The target is the Brassica protein BnaAnng23220D.

Target sequence: MEGSSKKMMKRPIEEVYGCDAAEGFNKGKKETVEHYRALLRLSNEYRLSENDWNLASSKANSIAVQIELLEDIIKADGKFDLTAELEKLKEEHSEAEGMLADVKVKVPDWDKLGESWLHHE

Starting minibinder sequence: MTVRFENHIDEEVKEFVEIAVDRLEKLNFSREQIEEALEIVFGKKEGIDFELDGDELIVYYEEN

Predicted starting complex, target first:
Amino acid sequence: MEGSSKKMMKRPIEEVYGCDAAEGFNKGKKETVEHYRALLRLSNEYRLSENDWNLASSKANSIAVQIELLEDIIKADGKFDLTAELEKLKEEHSEAEGMLADVKVKVPDWDKLGESWLHHE
Amino acid sequence: MTVRFENHIDEEVKEFVEIAVDRLEKLNFSREQIEEALEIVFGKKEGIDFELDGDELIVYYEEN
């Protein structure tokens, strides 16, 4: 079903050099654009999900540092009753670790995408 | 409080100290208590020391 419904209005010498050649060029261009759009979309999803992972990881690490701090103070000094705050931080850390484990980094299947790209025809 | 790092302090140490100061301030530690707590935590092994200079906490490597 190869209609000329695309309004081939920019056909400078449309019949002289064959509609088959012009049609093949336009089809290849469209498929190339669709491949680029797919790669860009997947790359963006990877970047955003990787950023989500980095943020969750940074939060969990910050809480772990604070836990280490309070544990060291409690062990070394004993002057400060930080046990309740330490237990609260441990609960927060467990929640942050759970959120980190739930983050899905959307890694594209580069091998499959590259294989399709290389063997398109 | 304001934290000032001398040259050559590792970025990991800077991050730890900034997190620690923020938490201790939220727990209403005085500036002197914050310095003492950090000296306790680091005094065991890191060669890093702390000094209060007005409103600044100065973080530096001990020399020799």

All structures and effects described here come from computation and interface scoring, not from experiment.

The first mutant, I19K, is predicted to bind worse than the starting design, which serves as the reference until a mutant improves on it. The substitution replaces a branched hydrophobic side chain in the binder's first helix with a long, positively charged one. Neither version can be placed reliably on the target, so contacts cannot explain the loss.

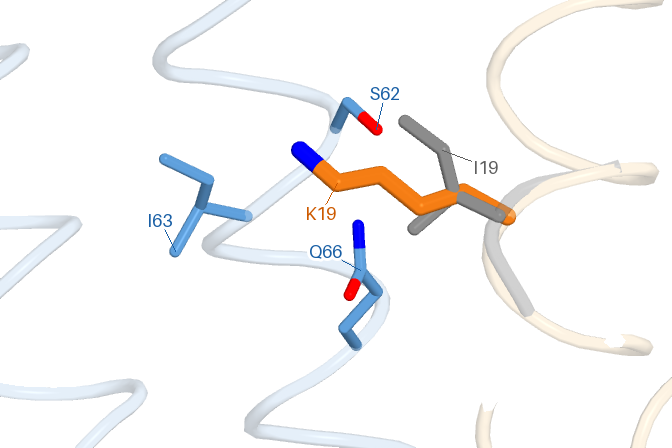
I19K near target S62, I63 and Q66, with the old binder laid onto the new pose, the old side chain in gray, the new one in orange and target residues in blue. Only one of the repeated predictions is pictured each time, with dashes for its possible hydrogen bonds; the description keeps to bonds found in a majority of the models.

Q33H is also inferior by the score. It exchanges an amide for an imidazole ring in the binder's second helix. The binding mode is uncertain both before and after, leaving the cause unknown, and the starting design remains the reference.

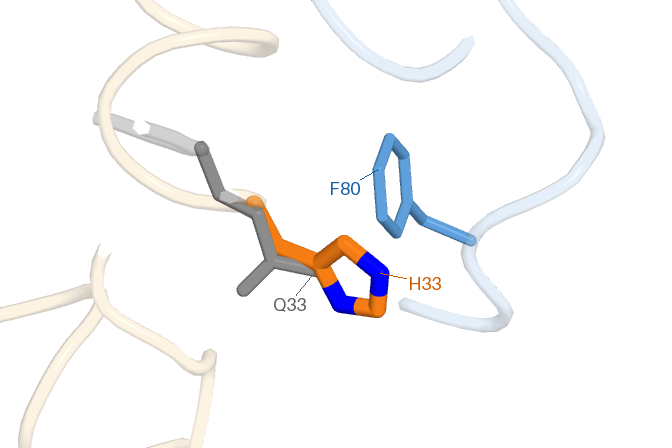
The binder's Q33H substitution, shown with target F80.

With the double mutant F42Y/E46Y, predicted affinity rises. The binder now adopts a well-defined position on the target. Its Y42, in the second helix, only grazes target V65, and its Y46, in a loop, makes no consistent contact. Such sparse contacts do not account for the gain, and neither substitution can be credited alone. Both are carried into the new reference.

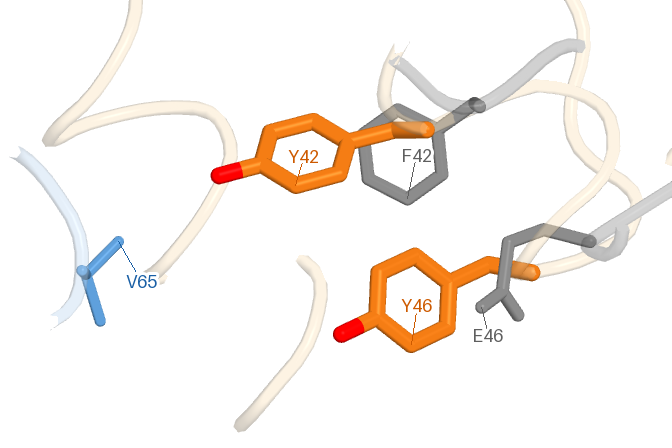
The binder's F42Y/E46Y substitutions, shown with target V65.

L27F brings a predicted loss. In the reference, L27 in the binder's first helix rests against target E85; glutamate is charged at its tip, but its methylene groups offer a surface for nonpolar packing. With phenylalanine the binder's placement becomes uncertain, perhaps because a rigid ring fits this spot less well than leucine does.

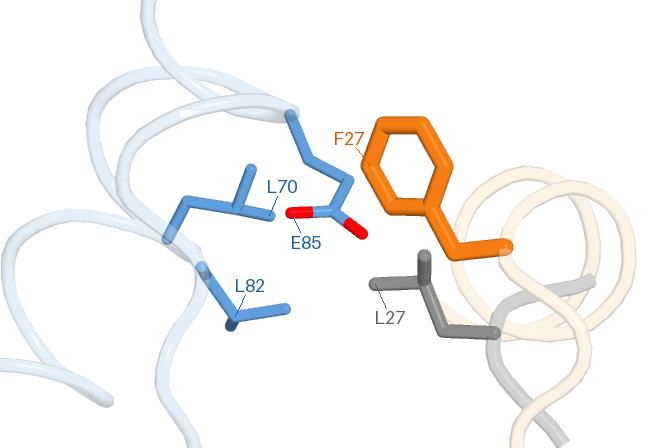
L27F on the binder, with L70, L82 and E85 of the target.

Predicted affinity falls sharply for R23Q. The binder's R23, in the first helix, both hydrogen-bonds to target Q66 and lies against it, whereas the mutant has no dependable binding mode. Glutamine can also form hydrogen bonds, so that ability alone seems insufficient. It may offer too little nonpolar surface to replace the long stem of arginine.

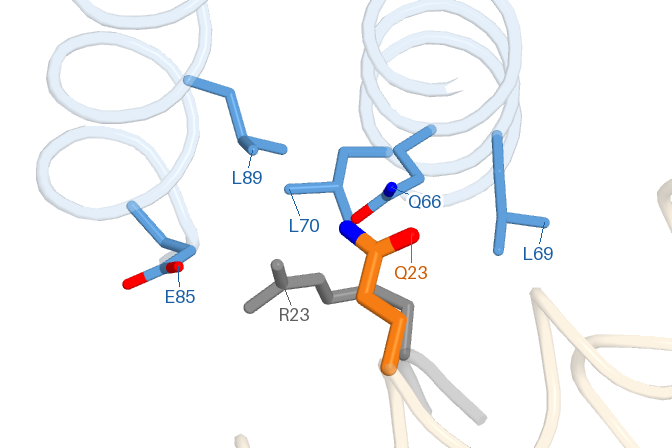
R23Q on the binder, with target Q66, L69, L70, E85 and L89.

The mutant R23K/L24A is far inferior by the score. It alters neighbors in the binder's first helix: R23, the partner of target Q66, and L24, which sits against target L69. The model can no longer settle on a bound arrangement. Lysine keeps the charge but lacks the guanidinium group, while alanine removes most of a hydrophobic side chain, and either or both could be responsible.

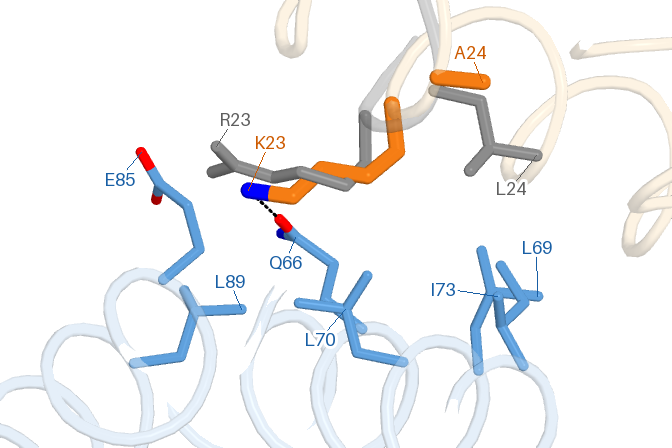
The binder's R23K/L24A substitutions, with target residues including Q66, L69, L70 and I73.

A37L yields a large predicted gain. In the binder's second helix, A37 touches target I73, and leucine keeps that contact while extending to target F80. The likely benefit is that a larger aliphatic side chain covers hydrophobic surface that a methyl group cannot reach. Binder V41 loses its contact with target L69, but any cost is outweighed. A37L joins F42Y/E46Y in the reference.

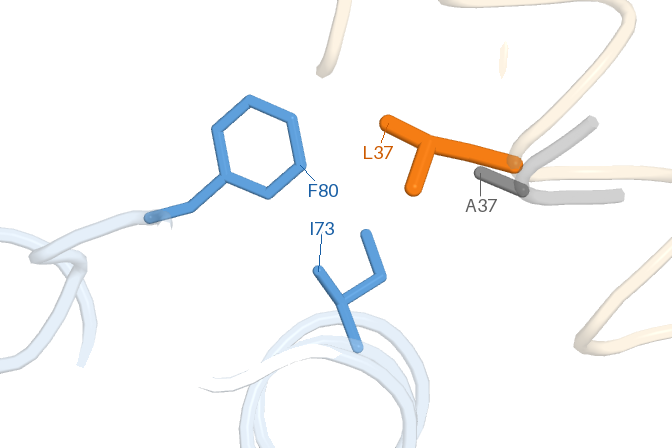
A37L on the binder, beside target I73 and F80.

Q33F is predicted to bind much worse. Binder Q33 only brushes target F80, and although phenylalanine could in principle pair with that ring, the mutant's position on the target is unresolved. Both histidine and phenylalanine have now fared worse than glutamine, which suggests that rings are unwelcome here, though the contacts do not show why.

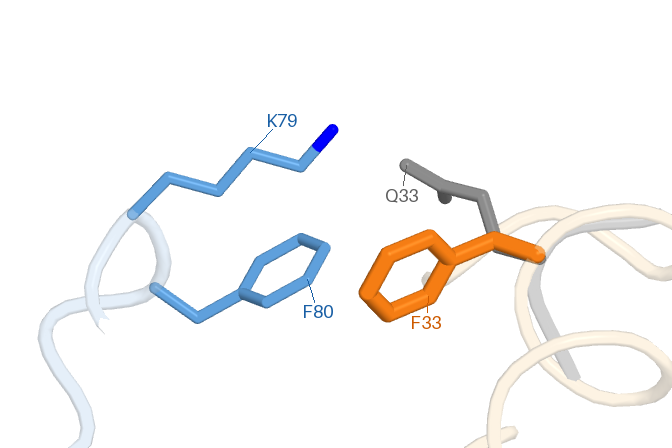
Q33F with target K79 and F80, the mutant laid onto the earlier design's pose.

For K45A, the predicted loss is large. K45, in a binder loop, forms a salt bridge with target E68. Alanine has neither the charge nor the reach for that pairing, and the modelled complex becomes unreliable. The salt bridge may help fix the binder's orientation on a surface whose hydrophobic contacts are less specific.

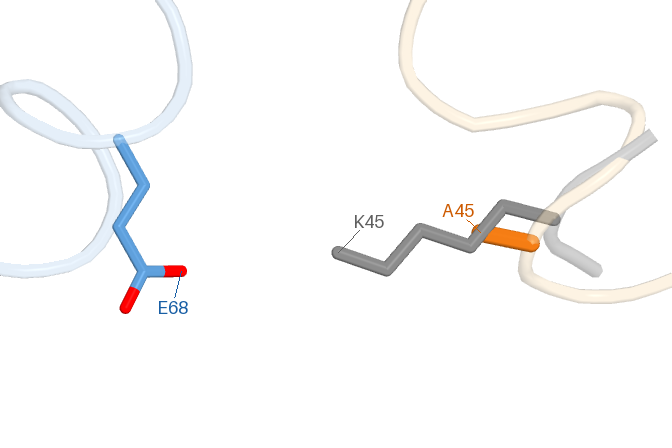
The binder's K45A substitution, shown with target E68.

I19H is far inferior to the reference by the score. From the binder's first helix, I19 nestles against target S62, V65 and Q66, which lie on adjacent helical turns. With histidine, no trustworthy placement emerges. A flat, polar ring is probably a poor substitute for the branched hydrocarbon that occupies this site.

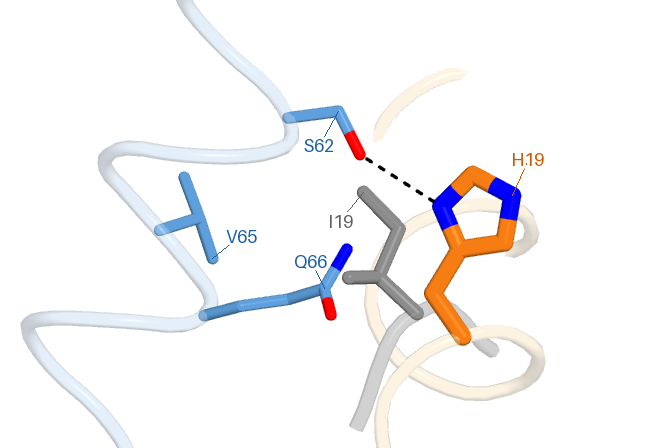
I19H on the binder, with target S62, V65 and Q66.

L37M leaves predicted affinity about the same. Methionine reaches target I73 and F80 just as leucine does, and binder V41 and Y42 pick up contacts with target L69 without a net benefit. Taken with the alanine result, this suggests that position 37 needs a hydrophobic side chain of sufficient length more than one exact shape. The reference keeps L37.

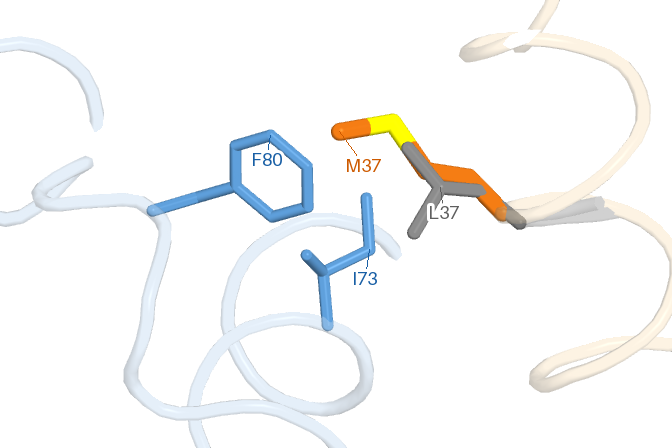
L37M on the binder, beside target I73 and F80.

With I19V/K45R, predicted affinity falls steeply. Valine, one carbon smaller than isoleucine, retains target Q66 but loses S62 and V65. Binder R45 keeps the salt bridge to target E68 and also pairs with D72, while binder V41 regains target L69. Poorer packing at position 19 is a plausible cause, but the arginine is not tested alone and may contribute. Added charge pairing clearly does not guarantee a better score.

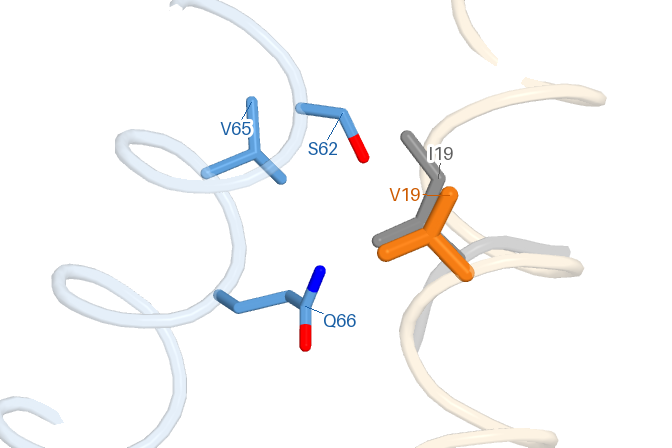
The I19V substitution of this double mutant, with target S62, V65 and Q66.

L24H/I40W is predicted to bind far worse. In the reference, binder L24 meets target L69, and I40 in the binder's second helix makes only glancing contact with target A76. The mutant cannot be positioned with confidence. Histidine brings polarity to a hydrophobic contact and tryptophan adds considerable bulk, but their effects cannot be separated.

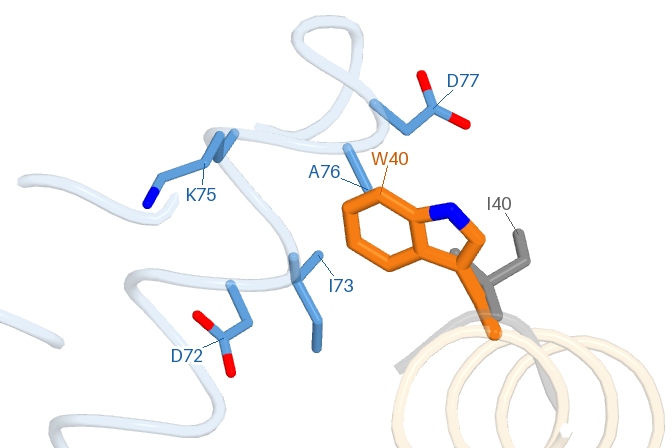
I40W with target D72, I73, K75, A76 and D77, the mutant laid onto the earlier design's pose.

K45M produces a large predicted loss. Methionine resembles lysine in length and flexibility but is neutral. The salt bridge to target E68 disappears, leaving only a faint touch on target D72, and renewed contact between binder V41 and target L69 does not compensate. Since both a short and a long neutral side chain do poorly, the positive charge is probably what matters at position 45.

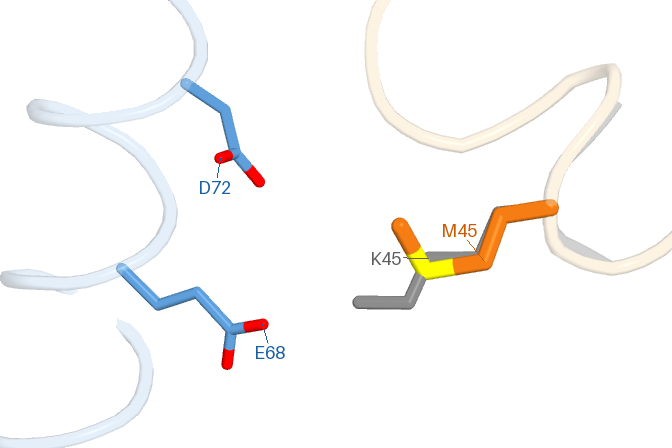
K45M on the binder, with target E68 and D72.

By the score, L27Y is greatly inferior. Binder L27 leans on target E85, while the tyrosine mutant has no clear binding mode. A hydroxyl could in principle hydrogen-bond to glutamate, yet tyrosine, like phenylalanine before it, loses to leucine. The simplest inference is that an aromatic ring is too bulky or too rigid for this position.

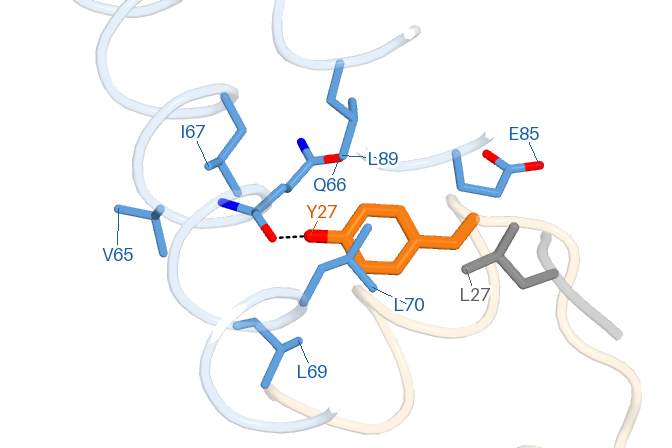
L27Y on the binder, with target residues including L69, L70, E85 and L89.

F29I is predicted to bind about as well as the reference. F29, in a binder loop, contacts target F80 and L82, whereas isoleucine reaches only F80. Meanwhile binder Q33 settles against target F80, and binder V41 and Y42 against target L69. These additions may offset what the smaller side chain gives up. F29 stays in the reference.

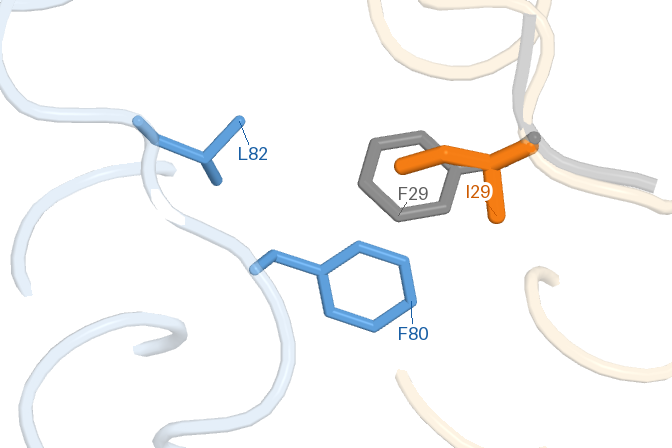
F29I on the binder, beside target F80 and L82.

Predicted affinity falls a long way with L24V. Leucine at this binder position packs against target L69, and with valine the whole arrangement becomes doubtful. This mutant isolates position 24, previously changed only in pairs, and suggests that hydrophobicity alone is not enough. Valine is shorter and branches next to the backbone, so it may miss L69 or suit the helix less well.

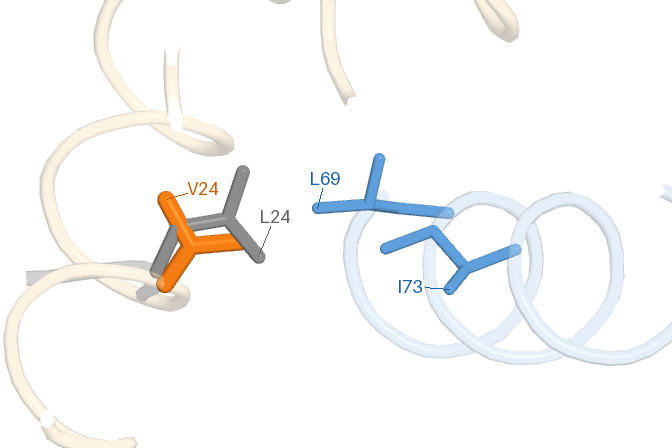
L24V on the binder, with target L69 and I73.

F16M is superior by the score. In the binder's first helix, F16 lies against target V65, while methionine touches it only lightly. The contacts therefore do not explain the gain, although a flexible side chain might let the surrounding residues seat more comfortably than a ring does. F16M is added to the reference.

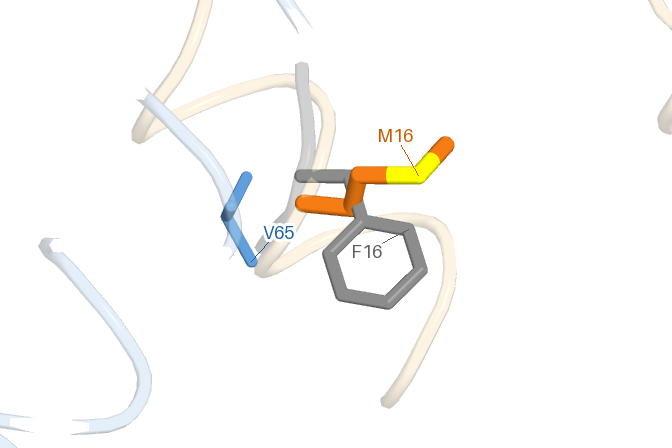
The binder's F16M substitution, shown with target V65.

R23L makes little difference to predicted affinity. Leucine gives up the hydrogen bond to target Q66 but still rests on that residue and also reaches target L70. Contact with target L69 is gained by binder V41 and lost by binder A20. Nonpolar packing can apparently stand in for the hydrogen bond, which is consistent with the poor showing of polar glutamine in an earlier background. The reference retains R23.

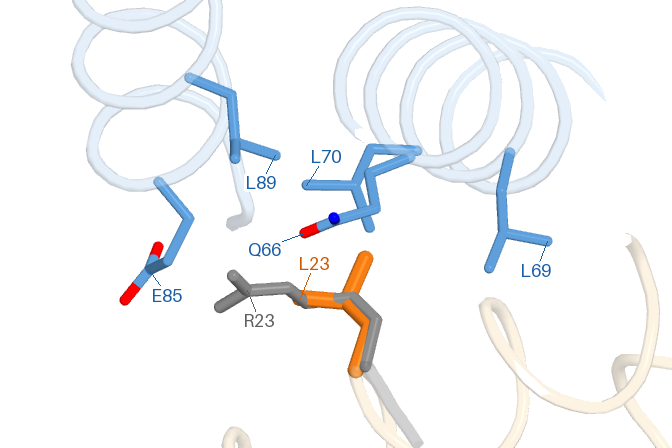
R23L on the binder, with target Q66, L69, L70, E85 and L89.

The best design overall is F16M/A37L/F42Y/E46Y. It is predicted to bind far better than the starting design, and its interface is modelled with confidence.

Final minibinder sequence: MTVRFENHIDEEVKEMVEIAVDRLEKLNFSREQIEELLEIVYGKKYGIDFELDGDELIVYYEEN

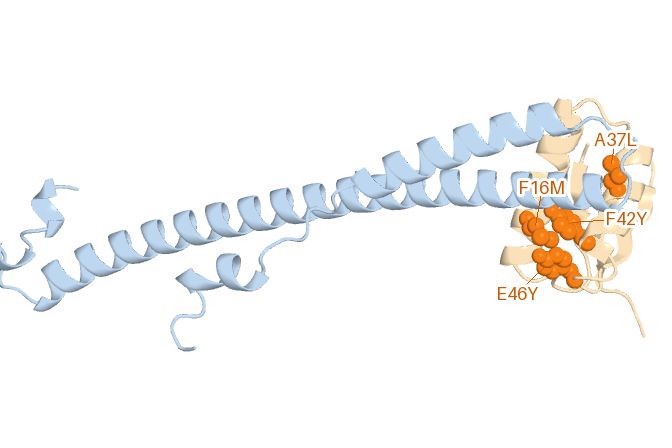
The whole final complex, with the target in pale blue, the binder in pale orange and the side chains of F16M/A37L/F42Y/E46Y as orange spheres.

The predictions favor a binder that covers the target's hydrophobic V65, L69, I73, F80 and L82 with closely fitted, mostly aliphatic side chains. In the binder's first helix, that means isoleucine at 19 against target S62, V65 and Q66, A20 and leucine at 24 against target L69, and leucine at 27 against target E85. Position 23, facing target Q66, accepts either arginine or leucine, and methionine is preferred to phenylalanine at 16.

In the binder's second helix, the clearest predicted gain comes from replacing alanine at 37 with leucine, near target I73 and F80, and methionine serves about equally. In the final model, binder L37 rests on target I73, and binder V41 on target D72 and I73. Among the binder's loop residues, phenylalanine or isoleucine suits position 29 beside target F80, and lysine is favored at 45, opposite target E68. The binder's Y42 and Y46 are favored as a pair, despite little direct contact.

The predictions disfavor neutral side chains at binder position 45, aromatic rings at 27 and 33, lysine or histidine at 19, glutamine at 23 and valine at 24. They also disfavor R23K/L24A, I19V/K45R and L24H/I40W as combinations. Extra contacts alone do not reliably raise predicted affinity for this target, which appears to reward side chains of the appropriate length and shape, together with a positive charge facing its E68.